# Editing a minibinder against a replication protein A subunit

A loop tyrosine, the first of a closely spaced pair, was the most distinctive residue of a site that also included strands and a lysine-rich loop. The target was a Solanaceae replication protein A 70 kDa DNA-binding subunit B-like protein, possibly a single domain of it.

Target sequence: MGERLTINMITPNAEEWTCKIQVIDKSRPKDNKEKTKKYQLMTLQDEEENQVQAIMFNADITHFEDLFDPFHTYLVSVAQVKESSYLYANPLNKFIWIIDRSTIVEPIEKATPPEDPLPRQRG

Starting 92-residue minibinder: MDDDDDDDERSARRRRRRRRFEDYLRRMFEYIQEIRRNGPGSESYRRYLRAAFDLYEEFEDEFENEDLDEDEYVEYAQLNFFRLYLRRLERQ

Predicted starting complex, target first:
Amino acid sequence: MGERLTINMITPNAEEWTCKIQVIDKSRPKDNKEKTKKYQLMTLQDEEENQVQAIMFNADITHFEDLFDPFHTYLVSVAQVKESSYLYANPLNKFIWIIDRSTIVEPIEKATPPEDPLPRQRG
Amino acid sequence: MDDDDDDDERSARRRRRRRRFEDYLRRMFEYIQEIRRNGPGSESYRRYLRAAFDLYEEFEDEFENEDLDEDEYVEYAQLNFFRLYLRRLERQ
């Protein structure tokens, strides 16, 4: 699916990227006051220990509910990347990922690491 | 719905949320600076860390009680970074 990048190489301008991440934290879904919108936050970490926040909204939360298990590892491709509002605080990183239905997420099942990968389509 | 004519009120509430958010962030940053100055072994570190968690919870409660626009969810969702950052400081 594109070049394998680390979190710190992924910017809003990056196109067709894939990143290997572990889910470090997954908050419970939260609703707005009127119960018309729902959001869910996660913190993802790559192999170099770079971290990024990811957010899902509404039906995307349900779509991915069986993925992004805490402390499990995934290949994530082409999430939407936005620059965070770090002007107000000293955040851990400058970007946030928005995970939606166009984002490709593939679990990594490992008994042995990286020497397994053949070109493979994930469903 | 009979609230179609309250765009001015919604804009005013959005501006008030922004001012409160910015004030909250300033206070949080001050607590974080104090935490970092005191080192993990000190009682001051623990006291400021607890104060920072209490401040985060106060803002999170207000955040969940607001009807935010979508762009506000993206920007304000970064408050979760503060929670995670504070938890990392708590564990060192």
């Amino acid at each position: 699916m594109g070049e394998r990048l680390t979190i710190n190489m992924i910017t809003p301008n990056a196109e067709e990227w894939t990143c290997k991440i572990q889910v470090i934290d997954k908050s419970r879904p939260k609703d707005n006051k009127e119960k018309t919108k729902k959001y869910q936050l996660m913190t993802l970490q790559d192999e170099e220990e770079n971290q990024v926040q990811a957010i899902m909204f509404n039906a995307d939360i349900t779509h991915f509910e069986d993925l992004f298990d805490p402390f499990h590892t995934y290949l994530v491709s082409v999430a939407q990347v936005k620059e965070s509002s770090y002007l107000y605080a000293n955040p851990l990183n400058k970007f946030i990922w928005i995970i939606d239905r166009s984002t490709i997420v593939e679990p990594i099942e490992k008994a042995t690491p990286p020497e397994d990968p053949l070109p493979r389509q994930r469903g | 719905m009979d609230d179609d004519d309250d765009d001015d009120e919604r804009s005013a509430r959005r501006r008030r949320r922004r001012r409160r958010f910015e004030d909250y962030l300033r206070r949080m940053f001050e607590y974080i600076q104090e935490i970092r100055r005191n080192g993990p072994g000190s009682e001051s570190y623990r006291r400021y860390l607890r104060a920072a968690f209490d401040l985060y919870e106060e803002f999170e409660d207000e955040f969940e009680n607001e009807d935010l626009d979508e762009d506000e969810y993206v920007e304000y969702a970064q408050l979760n970074f503060f929670r995670l950052y504070l938890r990392r400081l708590e564990r060192q």

All structures and outcomes were computed, and none was confirmed by experiment. Each mutant was built from and compared with the working design, the best binder up to that point. Edits always refer to the binder.

## The binder's loop and flanking helices

The E64Q+R88Q mutant's predicted affinity for the target was roughly maintained. Neither it nor the starting design could be placed reliably on the target, so these loop and helix 3 edits had no contacts to interpret. They were not kept.

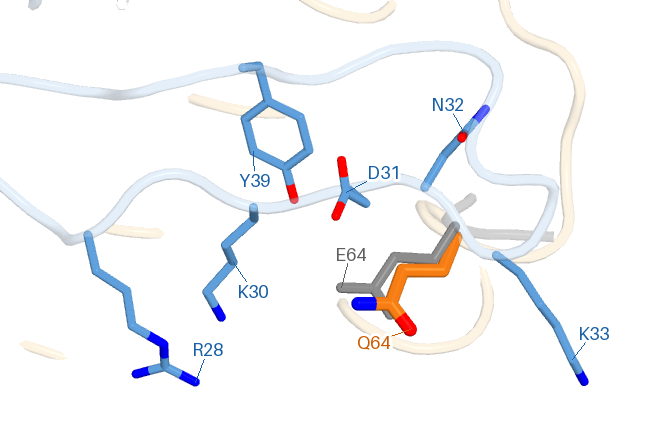
E64Q near target R28, K30, D31, N32, K33 and Y39, with the old side chain gray, the new one orange and target residues blue. In every panel, a dashed line is a polar contact in that particular model; a bond that most other predictions lack is treated as absent in the text.

With E66K+E70A, predicted binding went down. The edits reversed a loop charge and removed a helix 3 charge, but no dependable binding mode emerged to explain the decline.

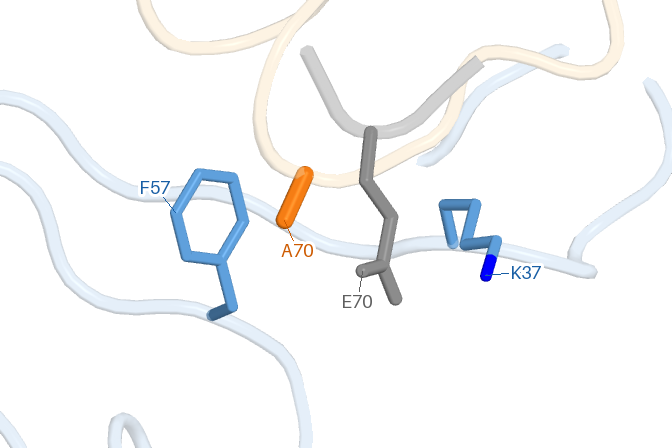
E70A beside target K37 and F57.

By the model's reckoning, D67E+V74N was a weaker binder than the working design. It lengthened an acidic loop residue and made a helix 3 valine polar, and its placement remained uncertain.

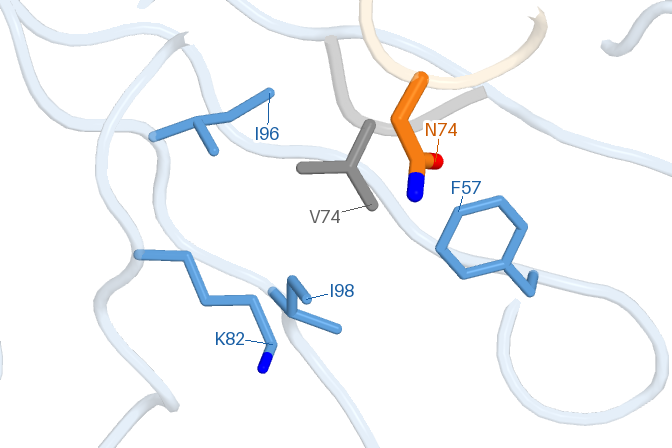
V74N with target F57, K82, I96 and I98.

Modelled binding after R13E+D67H was reduced. Helix 1 had a charge reversed and the loop lost an acid, again without interpretable contacts.

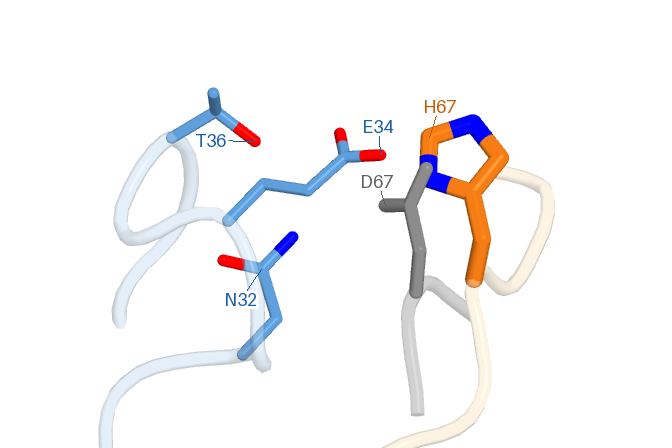
D67H near target N32, E34 and T36.

In the predictions, D4G+N65Q appeared neutral. A flexible glycine in helix 1 and a longer amide in the loop left the complex unresolved.

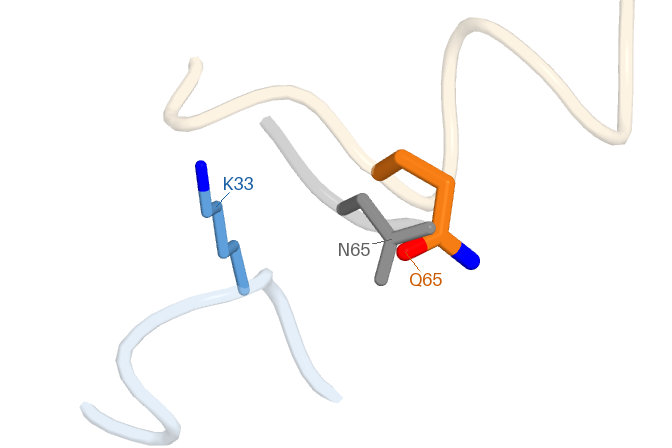
N65Q beside target K33.

The E60Y+E64N mutant's computed affinity was about unchanged. Replacing acids in helix 2 and the loop produced no settled orientation, and the starting sequence remained the working design.

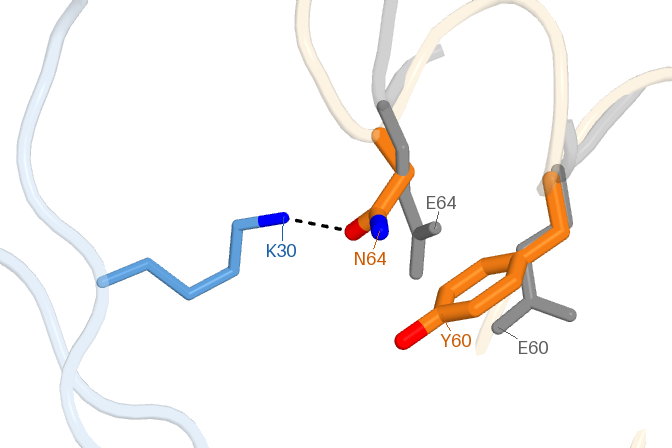
E60Y+E64N near target K30, with the old binder laid onto the new pose.

## Helix 1 and the target's tyrosine loop

With R18K, predicted binding went up sharply. The binder now took a defined position, with K18 in helix 1 resting against target Y86. Lysine keeps arginine's charge but lacks its broad guanidinium group, which may have eased the fit beside the ring, although that contact hardly explained so large a gain. This mutant became the working design.

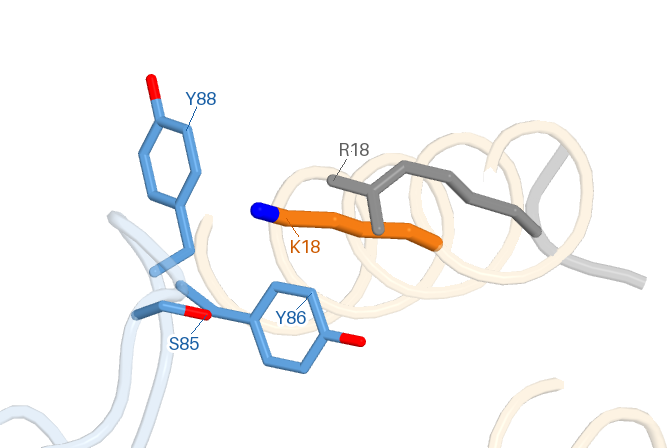
R18K with target S85, Y86 and Y88.

The model rated R26E+E64N a far weaker binder than the working design. In helix 1, R26 had lain against target Y88, whereas glutamate found no lasting partner. In the loop, E64 had formed a salt bridge with target K30, whereas neutral asparagine only grazed target K33 and Y39. Either loss could have driven the decline.

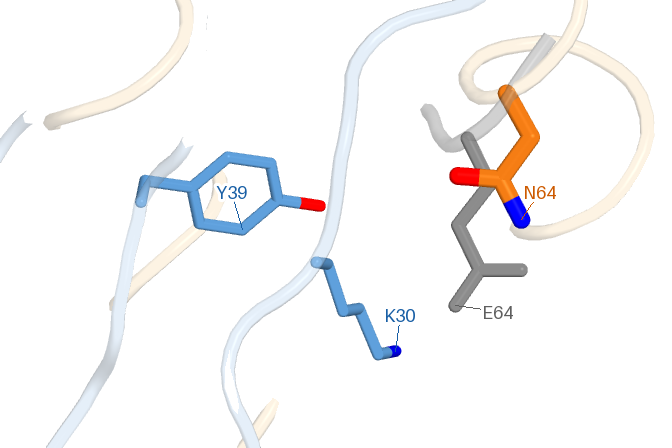
E64N beside target K30 and Y39.

## Helix 3 and the centre of the site

Predicted binding after F81Q was essentially unchanged. The helix 3 phenylalanine had packed against target Q53, N90 and L92. Glutamine gave up L92 but hydrogen-bonded to target N90 and the F95 backbone, so polar contacts plausibly offset the lost hydrophobic packing. The working design stayed as it was.

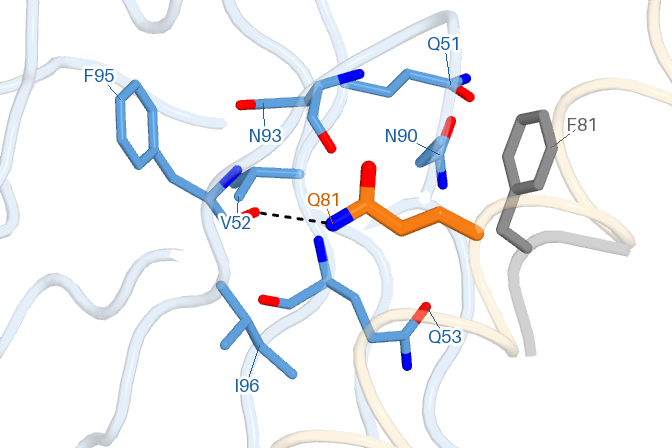
F81Q among target Q51, V52, Q53, N90, N93, F95 and I96.

E75I+Q78M appeared to compromise modelled binding severely, leaving no reliable placement. In helix 3, E75 had hydrogen-bonded to target S84 and S85, and Q78 to the target's N90 backbone. Hydrophobic side chains could not reproduce those bonds, a likely cause, though neither edit was tested alone.

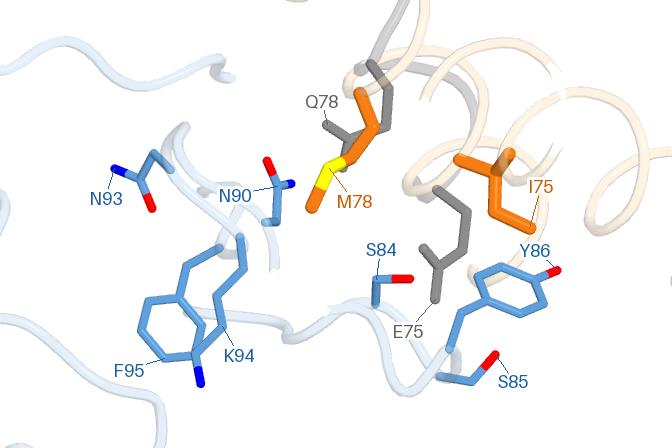
E75I+Q78M with target S84, S85, Y86, N90, N93, K94 and F95.

## The flanks of the interface

The L25H+D67N mutant's predicted affinity increased. In helix 1, H25 preserved leucine's packing against target Y86 and Y88 and added a hydrogen bond to the Y88 backbone. In the loop, D67 had sat near the like charge of target E34, while neutral N67 hydrogen-bonded to target N32 and E34 without that repulsion. Binder E66 also gained a salt bridge with target K33. Either edit may have helped, and both were carried forward.

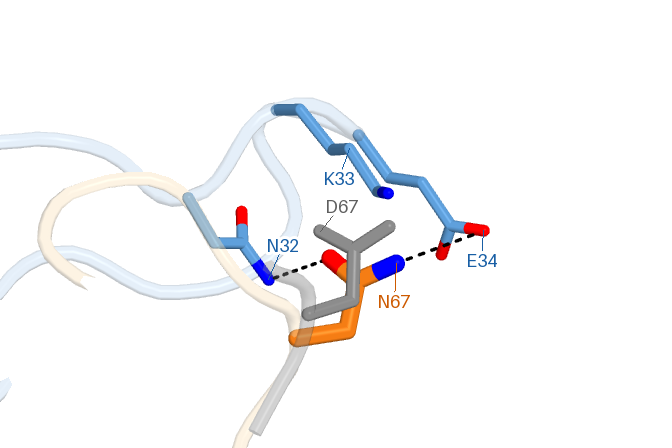
D67N beside target N32, K33 and E34.

With F21K+E64R, computed binding fell steeply and the binder's position became uncertain. F21 in helix 1 had only brushed target Y86, while E64 had paired with target K30. An arginine facing that lysine would probably be repelled, although losing the aromatic ring could also have contributed.

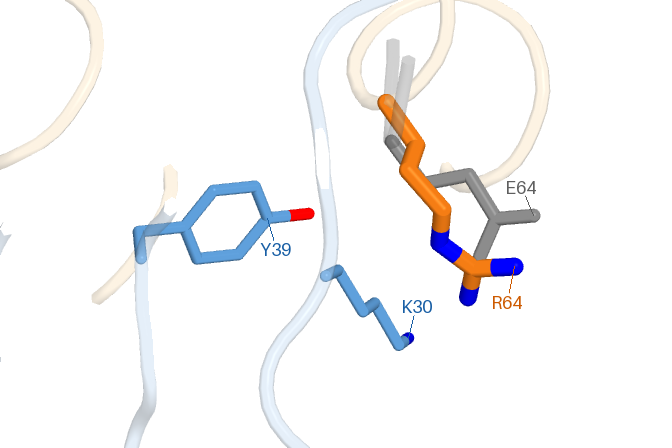
E64R near target K30 and Y39, with the mutant laid onto the earlier design's pose.

By the model's estimate, E70W+N80H bound far more weakly than the working design, with no trustworthy arrangement. In helix 3, E70 had made only glancing contact with target K37 and F57, while N80 had packed against target L41 and hydrogen-bonded to target Q53. The bulkier rings may have crowded the helix off the strands, but their effects were not separated.

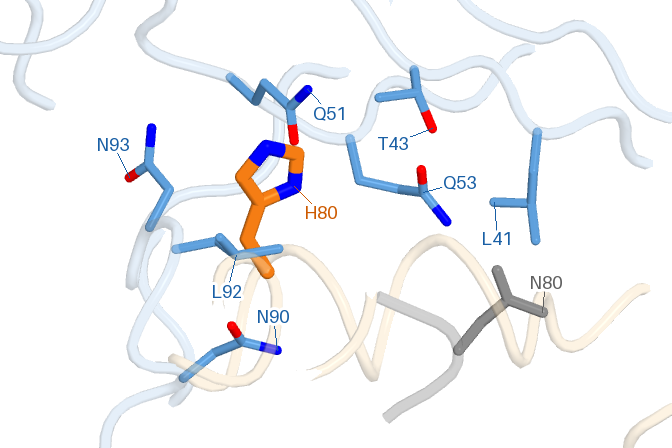
N80H with target L41, T43, Q51, Q53, N90, L92 and N93, the mutant laid onto the earlier design's pose.

## The helices along the target's long loop

Predicted binding after L79V+F81Q was improved. Position 79 in helix 3 made no persistent target contact before or after. Q81 exchanged some of phenylalanine's packing for hydrogen bonds to the backbone of target Q53, N93 and F95, and binder A77 gained contact with target I55. Because F81Q alone had been neutral in an earlier design, the gain may have depended on V79 or on the intervening L25H+D67N. Both edits entered the working design.

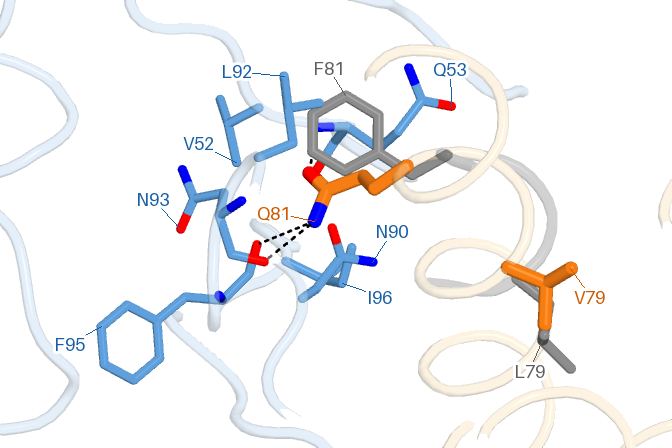
L79V+F81Q with target V52, Q53, N90, L92, N93, F95 and I96.

In the predictions, M1S+F82N appeared to weaken binding. The binder's first residue had no stable target contact in either form. F82 in helix 3 had packed against target N90 and P91, and asparagine lost these contacts. Aromatic rings sit well against proline, making F82N the likelier, though unisolated, cause.

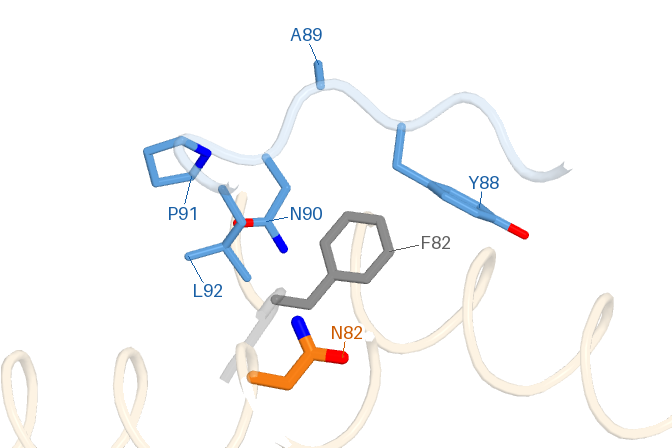
F82N near target Y88, A89, N90, P91 and L92.

The D2E+F21R mutant's modelled affinity decreased greatly. Neither acid at position 2 engaged the target steadily. R21 kept phenylalanine's contact with target Y86 and added a hydrogen bond, but binder K18 lost its hold on that tyrosine. Since F21K had also featured in a large decline, a positive charge so near K18 may have been poorly tolerated.

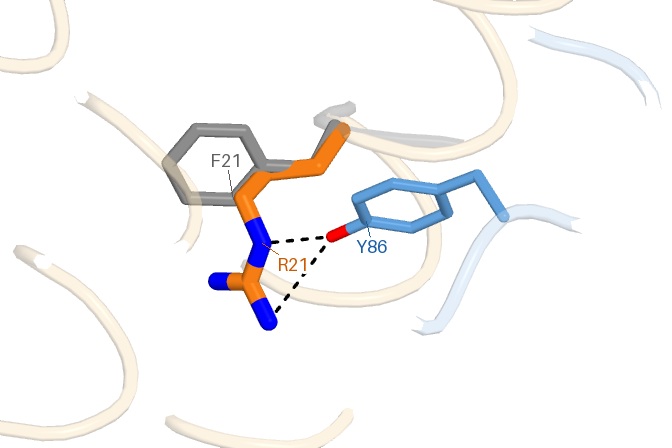
F21R beside target Y86.

With Q78N+R88Q, predicted binding went down. In helix 3, the shorter N78 kept its backbone bond to target N90 but lost glutamine's side-chain bonds to target N90 and the backbone of N93 and K94. R88 had reached the target's E49 backbone and packed against its Q51 and L92, which Q88 scarcely met. Reduced reach at either position could explain the result, and the edits were discarded.

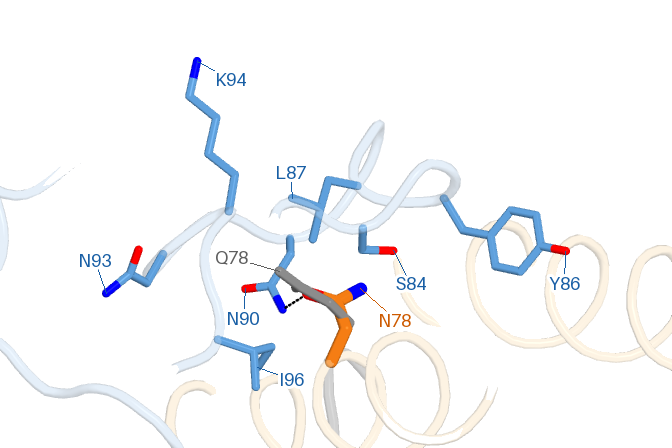
Q78N with target S84, Y86, L87, N90, N93, K94 and I96.

## The whole interface

The best design carried R18K+L25H+D67N+L79V+F81Q. It had a confidently modelled interface and was predicted to bind far better than the start.

Final sequence: MDDDDDDDERSARRRRRKRRFEDYHRRMFEYIQEIRRNGPGSESYRRYLRAAFDLYEEFEDEFENENLDEDEYVEYAQVNQFRLYLRRLERQ

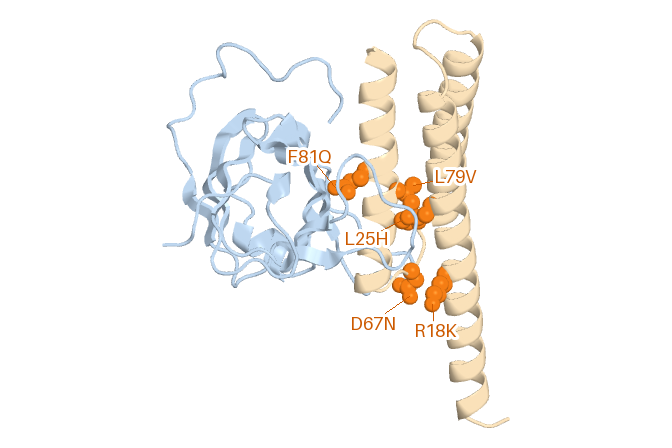
The final complex, with the target pale blue, the binder pale orange and side chains that differ from the start as orange spheres.

The predictions favored a binder whose helix 1 covered target Y86 and Y88, using lysine at 18, phenylalanine at 21, histidine at 25 and arginine at 26. Only R18K was isolated as a gain, so the other preferences were inferred from paired edits. In the binder's loop, they favored an acid at 64 opposite target K30 and a neutral amide at 67 beside target E34.

Along helix 3, the predictions favored polar side chains able to reach their hydrogen-bond partners at E75, Q78, N80, Q81 and R88, with an aromatic ring at 82 against target P91. The changes they suggested avoiding were positive charge at 21 or 64, an acid at 26, hydrophobic replacements at 75 and 78, bulky rings at 70 and 80, a small polar residue at 82, and shorter side chains at 78 and 88.